Changing a nanobody against a DUF2285 domain-containing protein

The target, from Sphingomonadaceae: MPCTVFEVRRLAPEASVATRYDQQHFVTYARLLSAERAGADWREAASSILLCDVDRDPDGSRQCWESHLARAHWVVGA

The starting binder, a 114-residue nanobody: QVQLVETGGGLVQPGGSLRLSCTASGFTFSLNFMTWYRQAPGKQRELVAVILTSTGIANYTDSVRGRFTISRDNTKNMVYLQMNSLKPEDTAVYYCNVVGNSSWGQGTQVTVSS

Predicted starting complex, target first:
């Protein structure tokens, strides 16, 4: 049985409603918010939570982290 | 101050079921991600399930997907974890929390053994 891990896109959705992508990534969003609260470095959060290759694509990794973190805040209502 | 109280753990046989309860206070319950974590002996605490309390929509880690169901009752500030098809590897102390909170309750022990 293949794993049901859902692919992290470069950018999170910007829709005015929670999308299916958002629902599939609630665990990811929860981890991003917890890491932010703990003061984690964005590179560590991007690499460990979003599985970005920060060393090879730092700009893309930054964009991925920023968009998903902003989306996580929006989903929770903050 | 955030307060979290977990109940409902116990000893069950493989394939059995348990329902855990979490009473939460000290924060705006209905506008949060509420979570269940578990910690097996000698291992780090790991996320199991998350629910967005405003909508009741949930997600799970792969190890429990299809077997566990997180739910909430906004009128009682309670979160639940229905655990079905339990396996020995589910043996752990289970904790609820609100996302970002660094304090933990006492947890509730779940032991799956024949």
């Amino acid at each position: 049985m293949p794993c049901t891990v859902f692919e992290v896109r470069r950018l999170a959705p910007e829709a005015s409603v929670a999308t299916r992508y958002d629902q599939q990534h609630f665990v990811t969003y929860a981890r991003l918010l917890s890491a932010e609260r703990a003061g984690a470095d964005w590179r560590e959060a991007a690499s460990s939570i979003l599985l970005c290759d920060v060393d090879r694509d730092p700009d893309g990794s930054r964009q991925c982290w920023e968009s998903h973190l902003a989306r996580a805040h929006w989903v929770v209502g903050a | 101050q955030v307060q979290l109280v977990e109940t409902g753990g116990g000893l069950v046989q493989p394939g059995g079921s348990l329902r855990l309860s979490c009473t939460a206070s000290g924060f705006t319950f209905s506008l949060n991600f509420m979570t269940w974590y578990r910690q097996a002996p000698g291992k780090q605490r790991e996320l199991v399930a998350v629910i967005l309390t405003s909508t009741g929509i949930a997600n799970y880690t792969d190890s429990v997907r299809g077997r566990f169901t997180i739910s909430r009752d906004n009128t009682k500030n309670m979160v639940y974890l229905q655990m079905n098809s339990l396996k020995p590897e589910d043996t752990a102390v289970y904790y609820c929390n609100v996302v970002g909170n660094s304090s933990w309750g006492q947890g509730t022990q779940v032991t799956v053994s024949s």

The site is mostly helical, combining target residues from Gln23 to Arg37 with Val75 and Val76. Phe26, Val27, Ala30, Leu33 and the latter valines offer a hydrophobic surface. Numbering runs sequentially along each chain, not by an antibody scheme. All structures and outcomes here are computed, with no affinity measured. Each mutant is built on and compared with the working design, the best so far.

Mutant 1. Leu31, in the binder's CDR1 loop, only grazes target Val76. What follows from changing leucine 31 to tryptophan? Prediction: The mutant ranks worse and has no reliable binding position. The large ring may not fit this edge.

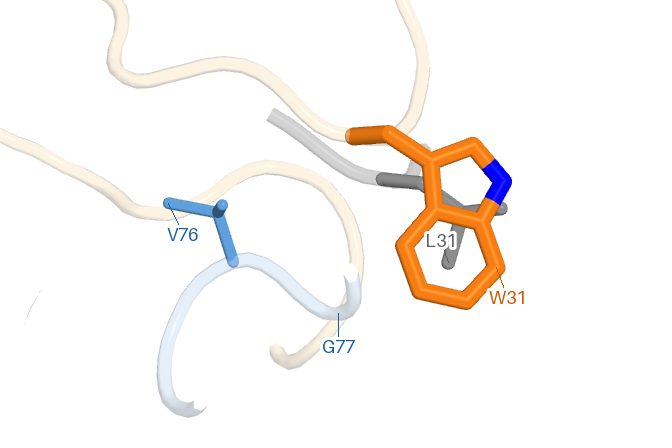
Leucine 31 to tryptophan near target Val76 and Gly77, with the old side chain gray, the new orange and target residues blue. The close-ups each come from a single predicted structure, whose polar contacts are dashed; the description keeps to bonds found in a majority of the models.

Mutant 2. In CDR2, Val50 lies against target Phe26 and Val27, while Asn59 touches Val27 and hydrogen-bonds to the backbone of Gln23 and Gln24. What about valine 50 to alanine with asparagine 59 to lysine? Prediction: The pair is expected to hurt, leaving the docking uncertain. Lost packing or lost hydrogen bonds could be responsible.

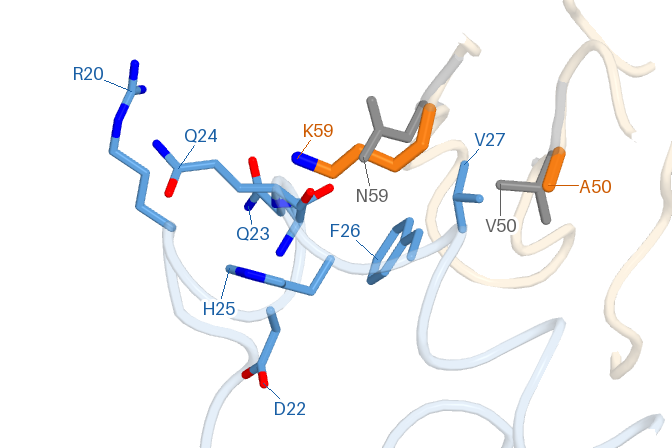
Valine 50 to alanine and asparagine 59 to lysine, overlaid on the earlier pose near target Gln23, Gln24, Phe26 and Val27.

Mutant 3. Binder Ile57 rests on target Gln23 and Phe26. How does isoleucine 57 to phenylalanine fare alongside asparagine 59 to threonine, at that backbone-binding position? Prediction: The modelled interface deteriorates, with no dependable arrangement. The ring may crowd the site, or threonine may fall short of the backbone.

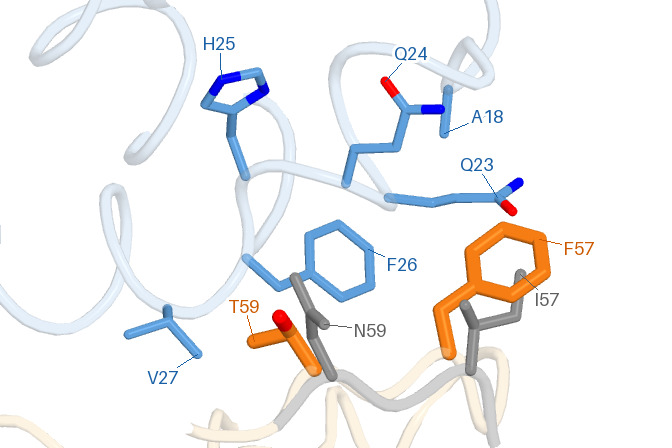
Isoleucine 57 to phenylalanine and asparagine 59 to threonine, overlaid on the earlier pose near target Gln23, Gln24 and Phe26.

Mutant 4. Leu52 in CDR2 meets target Phe26 and Val75. What does leucine 52 to glycine do? Prediction: It is predicted to diminish binding, and no convincing complex forms. Removing the side chain probably leaves a hydrophobic gap.

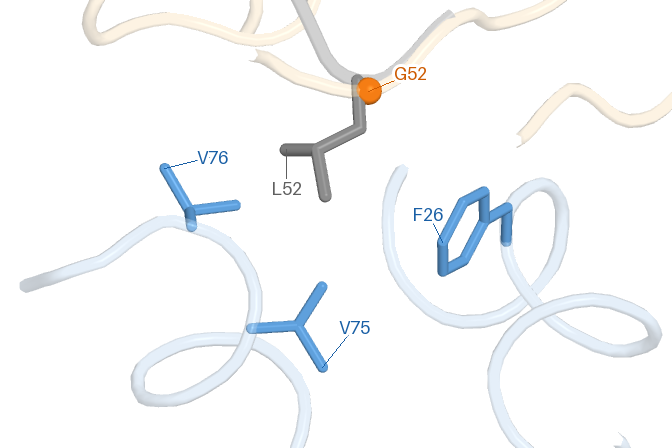
Leucine 52 to glycine, overlaid on the earlier pose near target Phe26 and Val75.

Mutant 5. Binder Asn32 just brushes target Val76. Does asparagine 32 to serine matter? Prediction: The mutant ranks worse, its placement unresolved. So faint a contact does not explain the loss.

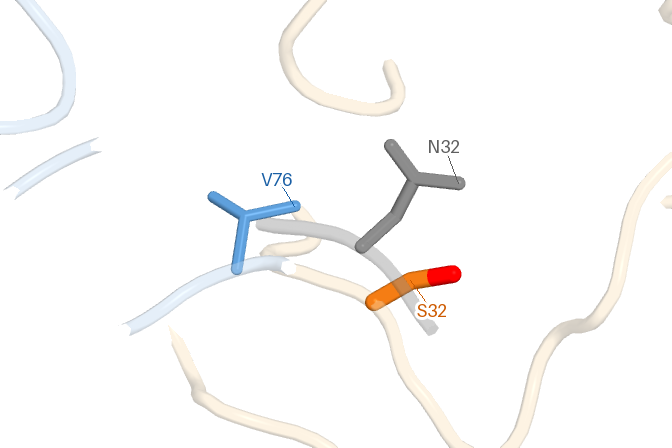
Asparagine 32 to serine near target Val76.

Mutant 6. Gly100 in CDR3 lightly touches target Ser34 and Arg37. What happens with glycine 100 to aspartate? Prediction: The change is expected to hurt. Although aspartate could pair with arginine, no trustworthy pose emerges, perhaps because the carboxylate fits poorly against the helix.

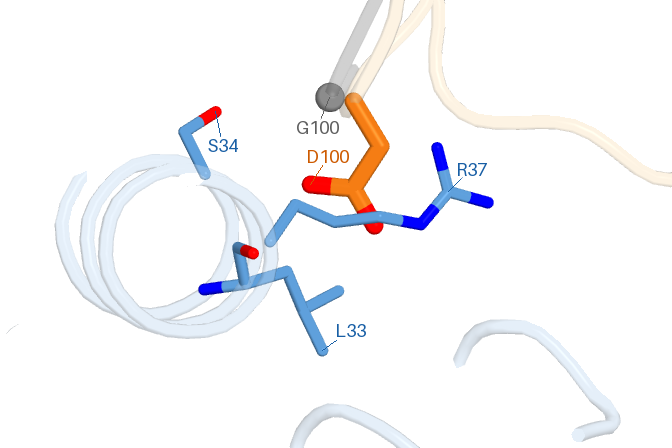
Glycine 100 to aspartate, overlaid on the earlier pose near target Leu33, Ser34 and Arg37.

Mutant 7. Next to that glycine, binder Val99 sits against target Ala30 and Leu33. What of valine 99 to leucine with glycine 100 to asparagine? Prediction: The modelled interface deteriorates and the binder's position becomes doubtful. Both changes add bulk, and either might crowd the helix.

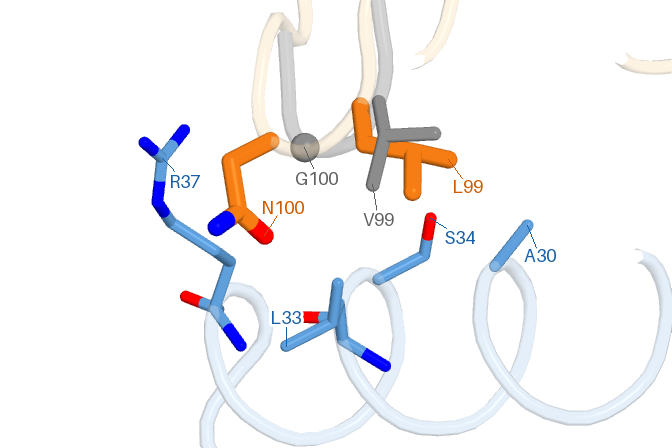
Valine 99 to leucine and glycine 100 to asparagine, overlaid on the earlier pose near target Ala30, Leu33 and Arg37.

Mutant 8. Back at the binder's contact with target Phe26 and Val75, how does leucine 52 to isoleucine compare? Prediction: It ranks worse, without a settled pose. These residues are isomers, so the position of the branch seems to matter.

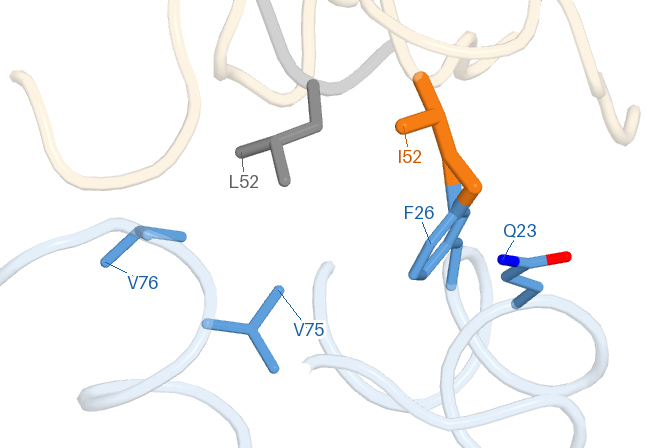
Leucine 52 to isoleucine near target Phe26 and Val75.

Mutant 9. And leucine 52 to phenylalanine, facing the same target residues? Prediction: This is predicted to diminish binding, with no credible docking. A flat, larger ring apparently cannot reproduce leucine's fit.

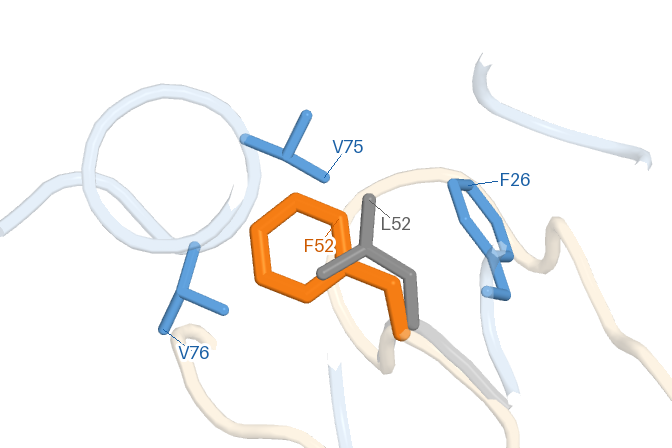
Leucine 52 to phenylalanine, overlaid on the earlier pose near target Phe26 and Val75.

Mutant 10. Binder Asn32 skims target Val76, and Leu52 covers Phe26 and Val75. What comes of asparagine 32 to leucine with leucine 52 to arginine? Prediction: The pair is expected to hurt, and the complex is poorly defined. A charge on hydrophobic surface is a plausible cause, though neither change is isolated.

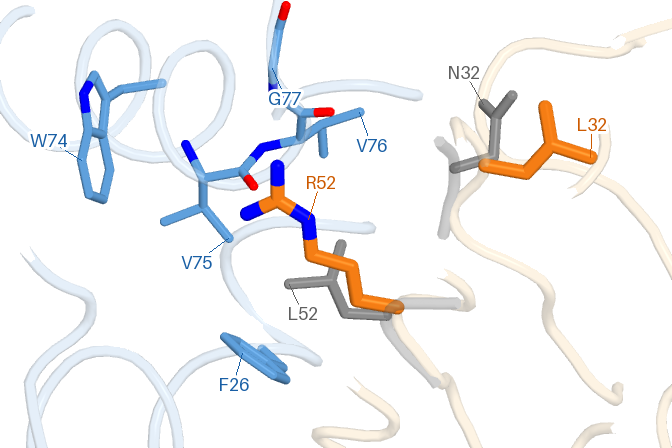
Asparagine 32 to leucine and leucine 52 to arginine, overlaid on the earlier pose near target Phe26, Val75 and Val76.

Mutant 11. Where the binder grazes target Ser34 and Arg37, what does glycine 100 to serine do? Prediction: The modelled interface improves, and this becomes the working design. Ser100 hydrogen-bonds to the backbone of target Leu33, rests against Arg37 and bonds to it through its own backbone. Binder Asp62 also gains contact with target Thr4. A small hydroxyl probably reaches the helix without crowding it.

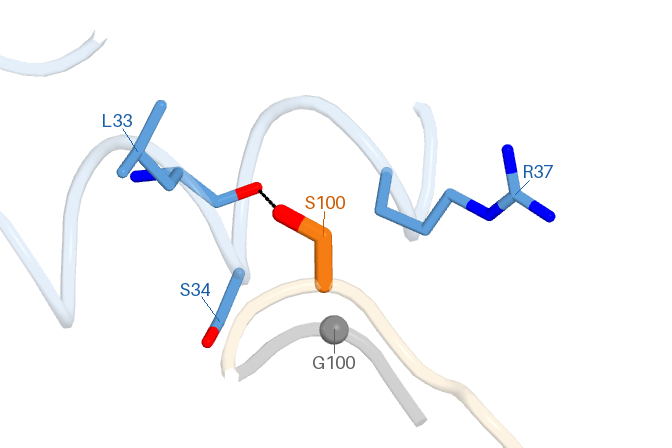
Glycine 100 to serine near target Leu33, Ser34 and Arg37.

Mutant 12. With binder Ser100 bonded to target Leu33 and Arg37, what about serine 100 to asparagine? Prediction: The mutant ranks far worse and cannot be placed reliably. Asparagine can also donate hydrogen bonds but, like aspartate, may be too large here.

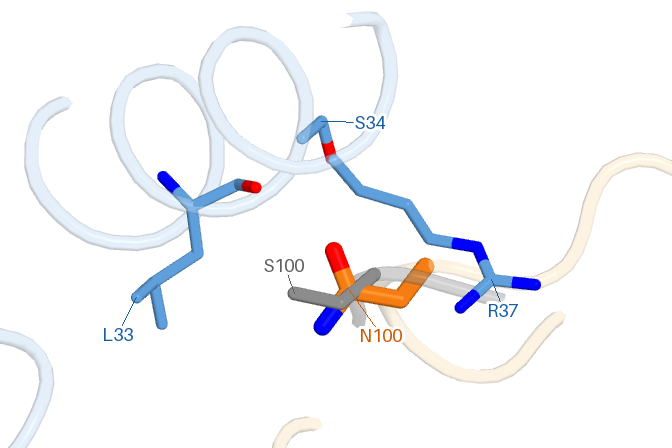
Serine 100 to asparagine near target Leu33, Ser34 and Arg37.

Mutant 13. Binder Phe33 contacts target Phe26, Tyr29, Ala30, Leu33, Val75 and Val76, while Asn59 holds the backbone of Gln23 and Gln24. How does phenylalanine 33 to tyrosine fare with asparagine 59 to arginine? Prediction: The modelled interface deteriorates sharply, leaving no clear pose. Burying a hydroxyl or replacing the backbone-binding amide could each be costly.

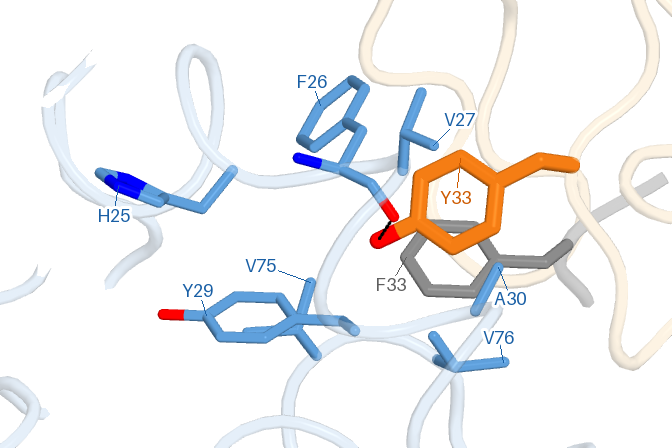
Phenylalanine 33 to tyrosine near target Phe26, Tyr29, Ala30, Val75 and Val76.

Mutant 14. What does valine 99 to leucine do alone, where the binder meets target Ala30 and Leu33? Prediction: It is predicted to diminish binding greatly, with the docking left in doubt. The space probably suits only the shorter side chain.

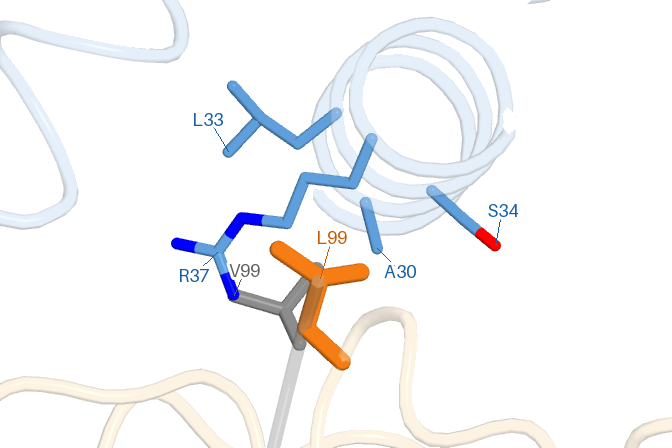
Valine 99 to leucine near target Ala30 and Leu33.

Mutant 15. Binder Ile57 still lies on target Gln23 and Phe26. What results from isoleucine 57 to serine? Prediction: The ranking is about level, so the working design stays. Serine touches Phe26 but not Gln23, and binder Asn59 loses contact with target Val27. A large hydrophobic side chain seems optional here.

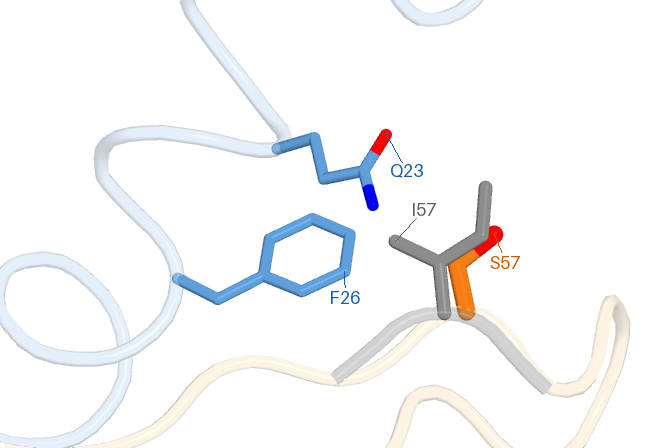
Isoleucine 57 to serine near target Gln23 and Phe26.

Mutant 16. Binder Leu31 grazes target Val76, and Ile57 meets Gln23 and Phe26. What about leucine 31 to lysine with isoleucine 57 to leucine? Prediction: The pair is predicted to boost binding greatly and is carried forward. Lys31 only brushes target Val76, Gly77 and Ala78, and Leu57 keeps isoleucine's partners. The backbone of binder Ala58 gains a hydrogen bond to target Gln23, while Asn59 leaves target Val27 and Asp62 leaves Thr4. CDR2 may sit better, or flexible lysine may suit the edge; neither change can take sole credit.

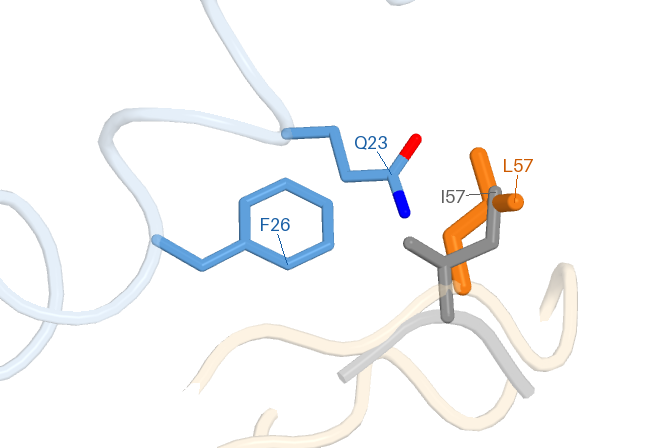
Isoleucine 57 to leucine near target Gln23 and Phe26.

Mutant 17. Binder Asn32 remains in faint contact with target Val76. What does asparagine 32 to tryptophan bring? Prediction: The mutant ranks worse. Trp32 reaches target Ala30, Leu33 and Val76, and binder Ser100 gains a hydrogen bond to Ser34, but the pose shifts and binder Phe33 loses Tyr29, Leu33 and Val75. The new ring seems to compete with Phe33.

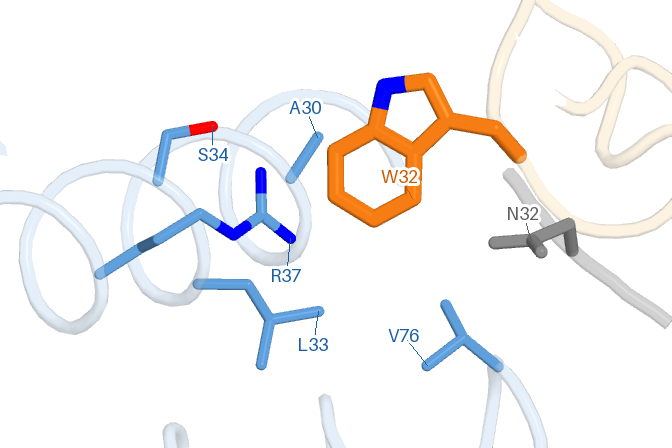
Asparagine 32 to tryptophan near target Ala30, Leu33 and Val76.

Mutant 18. Ser102 in CDR3 has no consistent contact with the target. Does serine 102 to threonine make a difference? Prediction: The change is expected to help and is kept. Thr102 merely skims target Arg37, too little to explain the gain.

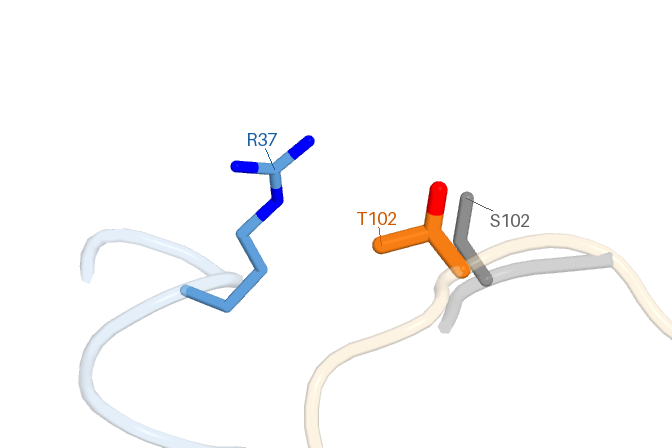
Serine 102 to threonine near target Arg37.

The best design overall is mutant 18, carrying Lys31, Leu57, Ser100 and Thr102. It ranks far better than the start, with a confidently modelled interface.

Its sequence: QVQLVETGGGLVQPGGSLRLSCTASGFTFSKNFMTWYRQAPGKQRELVAVILTSTGLANYTDSVRGRFTISRDNTKNMVYLQMNSLKPEDTAVYYCNVVSNTSWGQGTQVTVSS

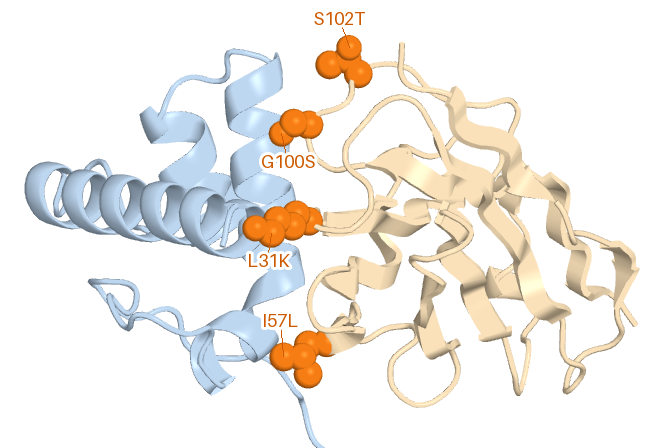
The final complex, with the target pale blue, the binder pale orange and side chains that differ from the start as orange spheres.

What does this target want? The predictions favor closely fitted hydrophobic side chains on the binder: Phe33 across the patch from target Phe26 to Val76, Val50 and Leu52 against Phe26, and Val99 against Ala30 and Leu33. Framework Leu47 and Thr61 cover target Val27. Polar groups anchor the ends, with binder Asn59 and the Ala58 backbone at target Gln23 and Gln24, and a small serine at 100 bonding to the Leu33 backbone. Lys31 and Leu57 are favored as a pair, as is threonine at 102.

The predictions argue against replacing binder Leu52 or Asn32, putting tryptophan at 31, lengthening Val99, or using aspartate or asparagine at 100. Phe33, Val50 and Asn59 are sensibly kept, though they are altered only in combinations. At the core of this site, shape appears to count for more than added bulk.